# Fitting a minibinder to the helices of Rpo11

Our starting design was a 63-residue, three-helix minibinder that lay against Rpo11, a subunit of DNA-directed RNA polymerase from the Asgard group.

The target sequence: MKVIENTKYQLVAEIRGEGHSFCNLLRKTLLEEESVEFAGYNIDHPLLASPVFTLRTKRRQANVVLREGLDRMLARTDEFRKRFEQAVSDHGIDQSA

The starting binder: SLAKFNEVMYKLNEEASKYFSPDQVEEVLFLADQQRELIKEKYGGYDVDIIVSALVKAYKEMQ

None of these binders was ever made or assayed, so every structure and binding effect is a prediction.

The binder's second and third helices closed around a target helix bearing F80, F84, A87 and V88. Salt bridges bordered this hydrophobic stripe, while the beginning of helix 2 reached across to a neighbouring target helix, from S21 to K28. Each step made substitutions in the incumbent, the best design up to that point, and was compared with it.

## Along the hydrophobic stripe

We began with Y43G+K57M. In the binder's loop, Y43 lay against target F84, E85 and V88 and hydrogen-bonded to E85. On helix 3, K57 touched target A87 and paired with D90. The calculation strongly disfavored the variant, and no reliable binding arrangement emerged. Removing a ring and a charge may have loosened two anchors, though their shares could not be separated.

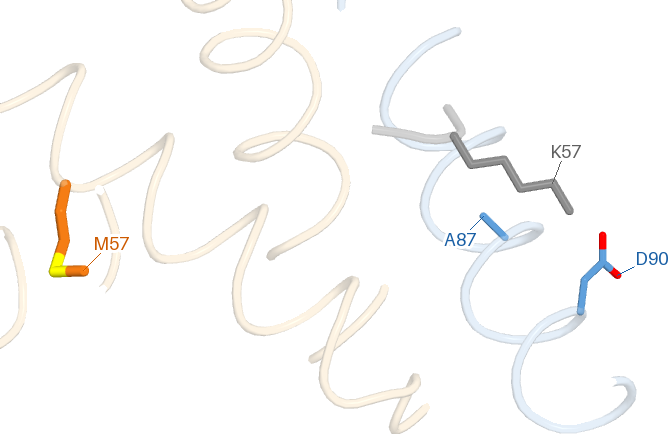
K57M laid onto the earlier pose near target A87 and D90, with the old side chain gray, the new one orange and target residues blue. Here and below, any dashes link polar atoms that lie close in one sampled model; the text counts only contacts that most of the models share.

Next came A58Q on helix 3, where alanine nestled among target F80, R83 and F84. It ranked far worse. Glutamine met target R83 and A87 but neither ring, and binder Y43 lost its hydrogen bond. The site probably had too little room for a long polar side chain.

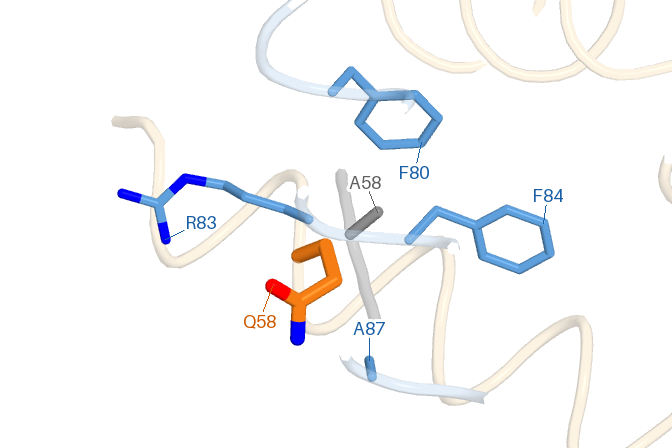
A58Q among target F80, R83, F84 and A87.

In A32M+A54V, the helix 2 alanine only grazed target F80, whereas A54 on helix 3 sat against target F84, A87 and V88. The pair was predicted to bind more weakly. Methionine stayed peripheral and valine added target H91, but binder Y43 and K57 lost their contacts with target E85 and A87, respectively. Bulk at 54 may have nudged the helices apart, although this step did not isolate it.

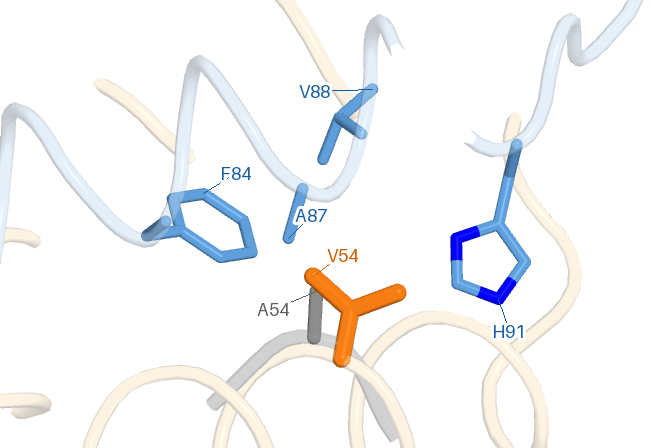
A54V facing target F84, A87, V88 and H91.

## The margins and the aromatic centre

E26D+Y59S changed two helices. Binder E26, early in helix 2, hydrogen-bonded to target N24 and formed a salt bridge with K28, while Y59 on helix 3 brushed target R76 and F80. This ranked worse. Aspartate held no lasting contact, serine only skimmed target F80, and binder V28 came off that ring. The acid's shorter reach, the missing aromatic bulk, or both could have been responsible.

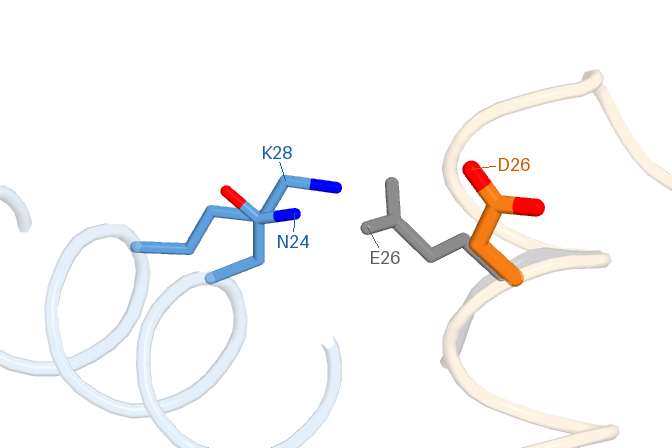
E26D opposite target N24 and K28.

With I39L+I50V, we altered a helix 2 isoleucine resting on target F84 and a helix 3 isoleucine resting on target H91. The ranking hardly moved. Leucine kept the F84 contact, while valine left H91 and just reached target I93, suggesting some tolerance for similar aliphatic residues. Neither substitution was kept.

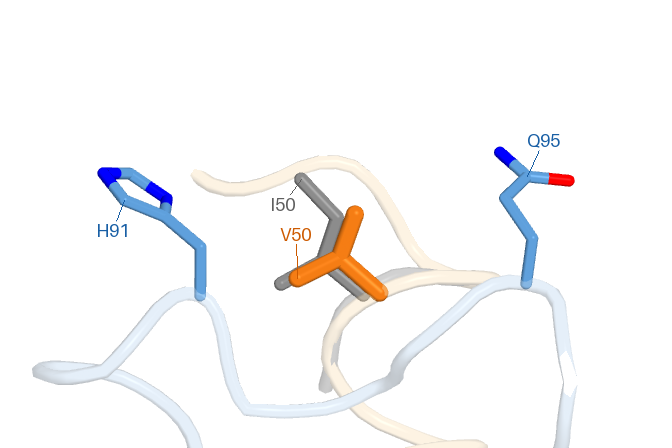
I50V near target H91 and Q95.

L55F+A58G enlarged one helix 3 residue and shrank another. Both had touched target F80 and F84, and A58 also met R83. The calculation had no real preference, so the incumbent stayed. Phenylalanine retained both aromatic partners, glycine made little contact, and binder A32 and Y59 settled onto target F80. Packing gained in one place may have offset packing lost in another.

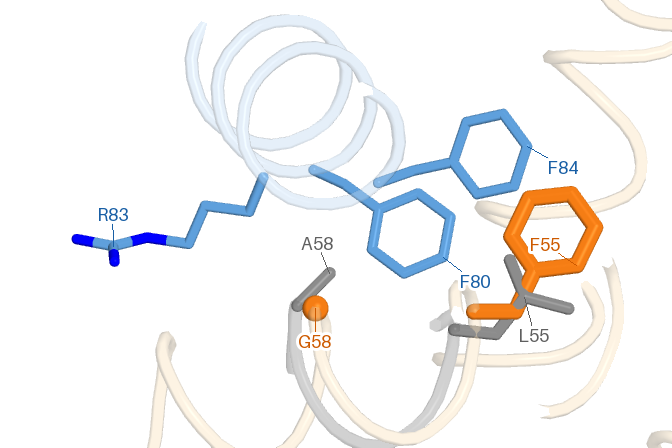
L55F+A58G against target F80, R83 and F84.

Y59F removed the hydroxyl from a binder ring at the fringe of target R76 and F80. Predicted binding was essentially unchanged, and tyrosine remained. Phenylalanine made the same glancing contacts, so the hydroxyl apparently contributed little.

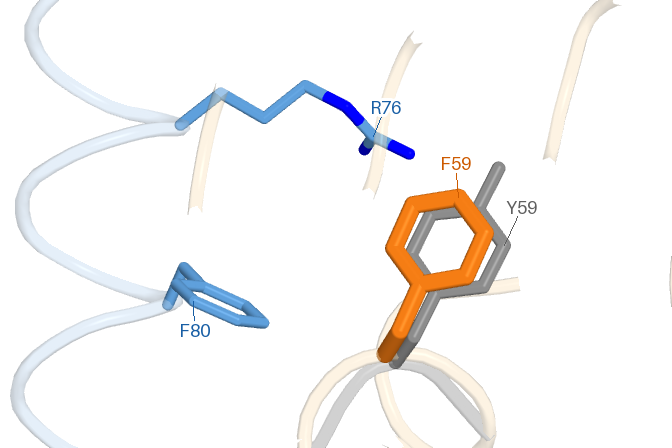
Y59F beside target R76 and F80.

## Helix 2 and the patch around target A87

The next step was L2N+L31R. L2 on helix 1 had no persistent target partner, while L31 on helix 2 leaned on target T77 and F80. The calculation favored the pair, and it became the incumbent. N2 remained out of contact and R31 kept F80. Binder Q34 gained a hydrogen bond to target T77, although binder E27 lost its salt bridge to target R76 and binder V28 left F80. Arginine may have suited this border by offering a hydrocarbon stem with a polar tip.

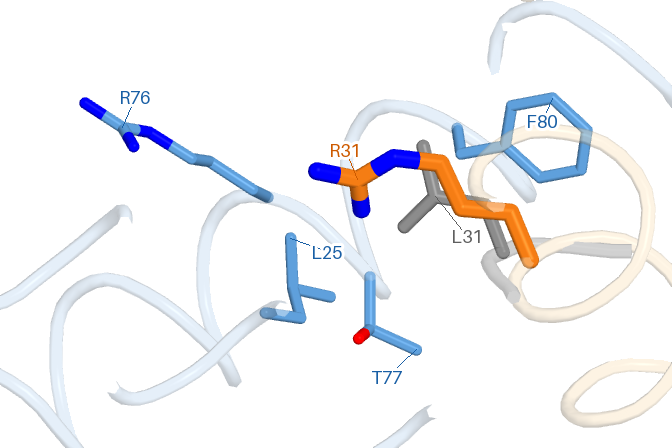
L31R among target L25, R76, T77 and F80.

R31V then replaced that arginine, which lay on target F80, with a short branched residue. It ranked worse. Valine touched target T77 and F80, and salt bridges formed to target K28 and R76, but binder Q34 lost its hydrogen bond and both polar links to target E85 disappeared. Because N2 was still present, this isolated a preference for arginine over valine, perhaps through the way it seated helix 2.

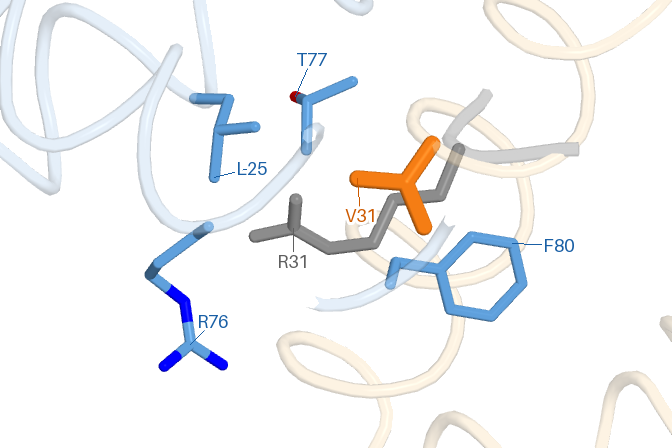
R31V with target L25, R76, T77 and F80.

A54I returned us to the helix 3 alanine facing target F84, A87 and V88. The variant was predicted to bind much more weakly. Isoleucine kept those neighbours and added H91, yet binder K57 lost both target A87 and the salt bridge to D90. Like valine, it probably acted as a wedge, so touching more residues did not mean fitting better.

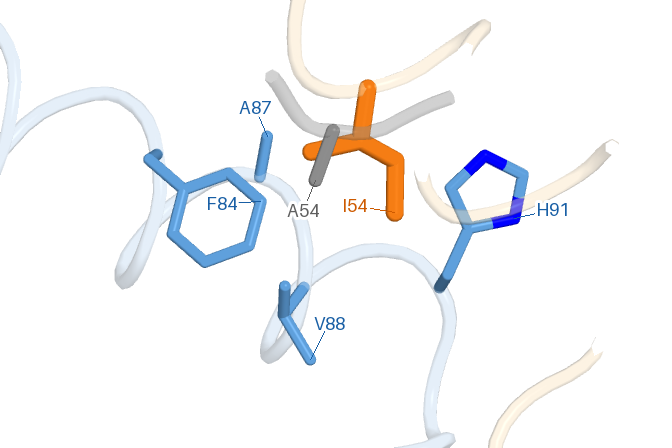
A54I against target F84, A87, V88 and H91.

Both parts of F30I+Q35E lay on helix 2, where F30 covered target S21, F22 and L25, and Q35 met target F80 and R81. The pair ranked level with the incumbent and was not adopted. Isoleucine gave up F22, while glutamate added a salt bridge to R81. New polar contacts, including binder D33 with target S21, may have balanced the reduced packing.

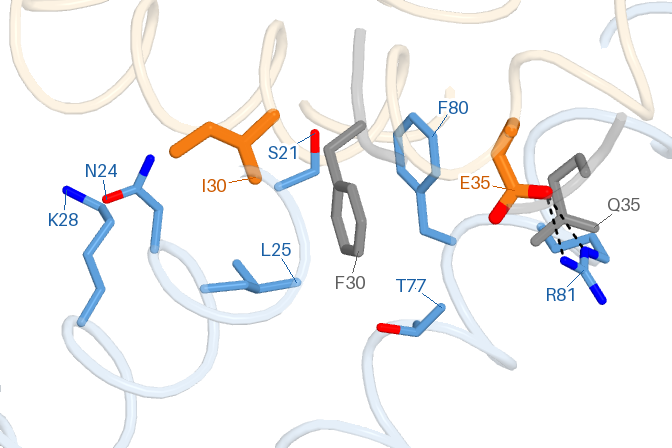
F30I+Q35E with target residues including S21, L25, F80 and R81.

Q35L+A54I changed the same glutamine, beside target F80 and R81, together with the alanine beside target F84, A87 and V88. It was heavily disfavored by the calculation. Leucine extended to target F84, but binder L38 lost that ring, and K57 again parted from target A87 and D90. Crowding by I54 was the likely cause, and leucine did not rescue it.

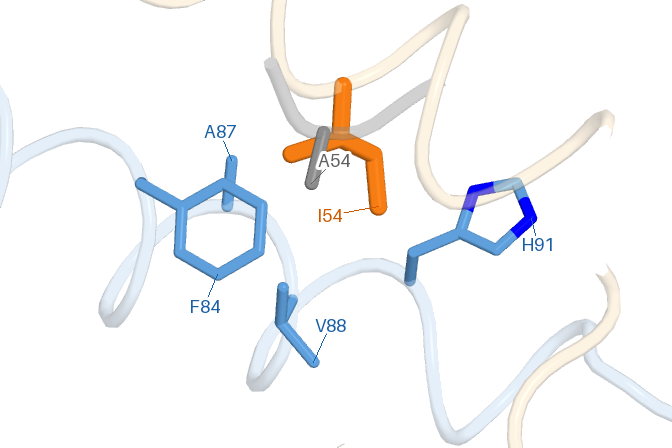
A54I in the double variant, near target F84, A87, V88 and H91.

## Helix 3 and its surroundings

Y59W put a larger ring where the binder's tyrosine only skirted target F80. It was predicted to bind more tightly and joined L2N+L31R in the incumbent. Tryptophan rested on F80, binder V28 returned to that ring, and binder E26 paired with target K28, although Q34 let go of target T77. Since phenylalanine had made no difference in the earlier background, the indole's greater reach probably mattered more than aromatic character alone.

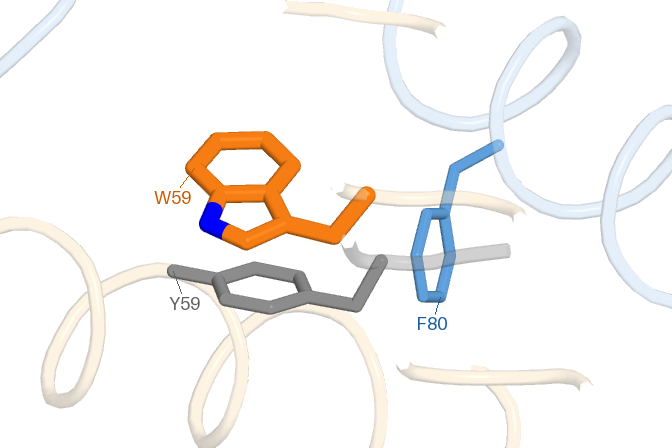
Y59W next to target F80.

In F30G+L55R, the helix 2 phenylalanine had by now spread over target S21, N24, L25 and K28, and the helix 3 leucine lay on target F80 and F84. The result ranked far worse. The binder could not be placed with confidence, leaving no contacts to interpret. Stripping away a ring and introducing charge at the hydrophobic centre were both plausible causes.

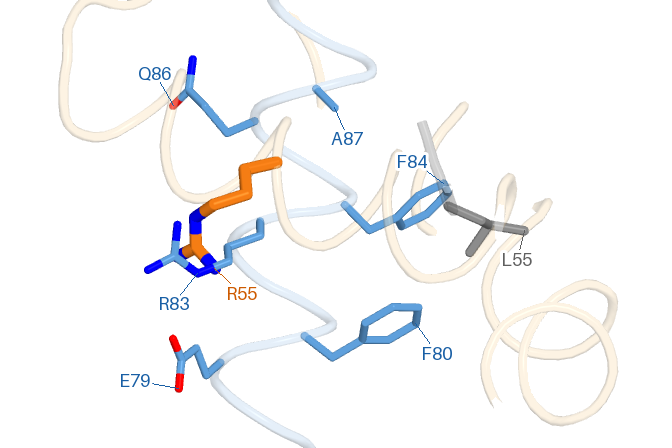
L55R laid onto the earlier pose, near target F80, R83, F84 and A87.

I50Y+L55M stayed within helix 3, where I50 met target H91 and Q95 and L55 met target F80 and F84. Predicted binding was much weaker. Tyrosine touched target V88 and H91 and hydrogen-bonded to the V88 backbone, while methionine kept both rings. These contacts did not explain the drop, and neither substitution was tried alone.

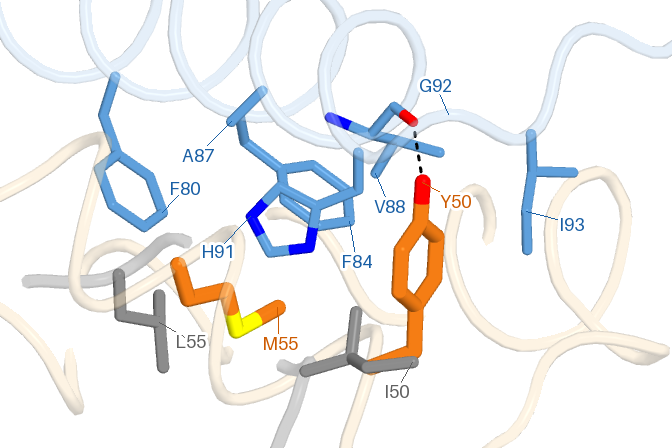
I50Y+L55M along target F80, F84, V88 and H91.

Y43N+A58Y replaced the loop tyrosine covering target F84, E85 and V88, and the helix 3 alanine tucked against target F80, R83 and F84. The calculation disfavored it by a wide margin and gave no dependable placement. Tyrosine probably overfilled position 58, as glutamine seemed to, and losing the loop's ring may have added to the damage.

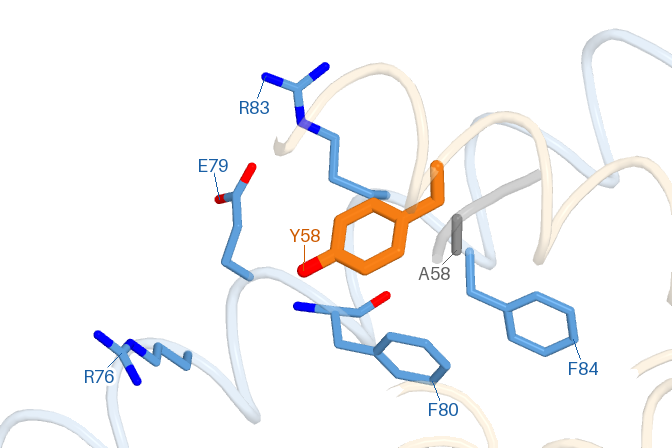
A58Y laid onto the earlier pose, near target E79, F80, R83 and F84.

E61D shortened a helix 3 acid that lay along target R83 and formed a salt bridge with it. The variant ranked about the same, and glutamate stayed. Aspartate still touched R83 but lost the bridge, as did binder K57 with target D90. These flanking charge pairs may therefore have contributed only modestly.

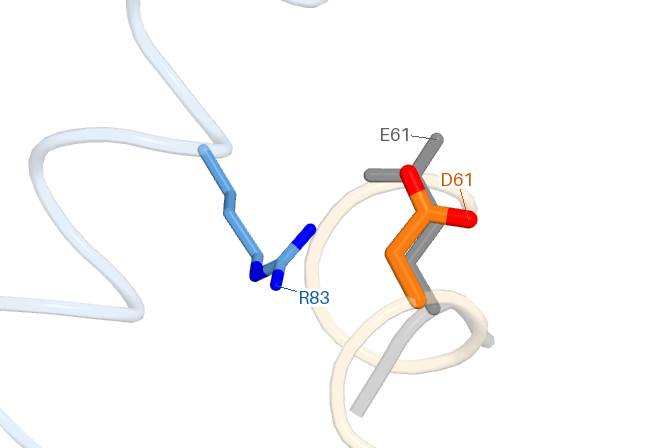
E61D beside target R83.

## The interface as a whole

The best design carried L2N+L31R+Y59W. It ranked far better than the start, and its interface was predicted with confidence.

Its sequence: SNAKFNEVMYKLNEEASKYFSPDQVEEVLFRADQQRELIKEKYGGYDVDIIVSALVKAWKEMQ

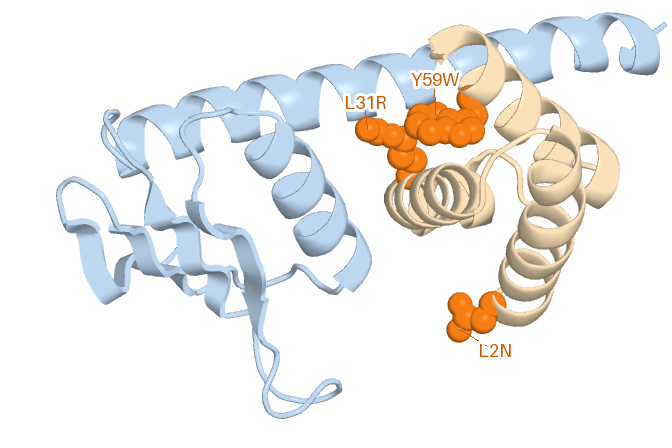
The final complex, with the target pale blue, the binder pale orange and the side chains of L2N+L31R+Y59W as orange spheres.

So what did this target want? The predictions favored hydrophobic cover for target F80 and F84, supplied by binder V28, L38, I39, I51, L55 and M62 and extended by tryptophan at 59. At binder position 31, they preferred a long side chain with a polar tip, arginine, to valine.

The best design also kept aromatic F30 and Y43 at opposite ends of the interface, although neither was changed alone and isoleucine at 30 was tolerated alongside Q35E. Around the rim, binder E26, K42, K57 and E61 complemented target K28, E85, D90 and R83, with the latter two pairs appearing dispensable.

Above all, the predictions favored small residues at binder positions 54 and 58, where alanine let helix 3 lie close to the target. They argued against added bulk at either site and, less conclusively, against charge at 55, a large ring at 50, a shorter acid at 26 or the loss of the ring at 43.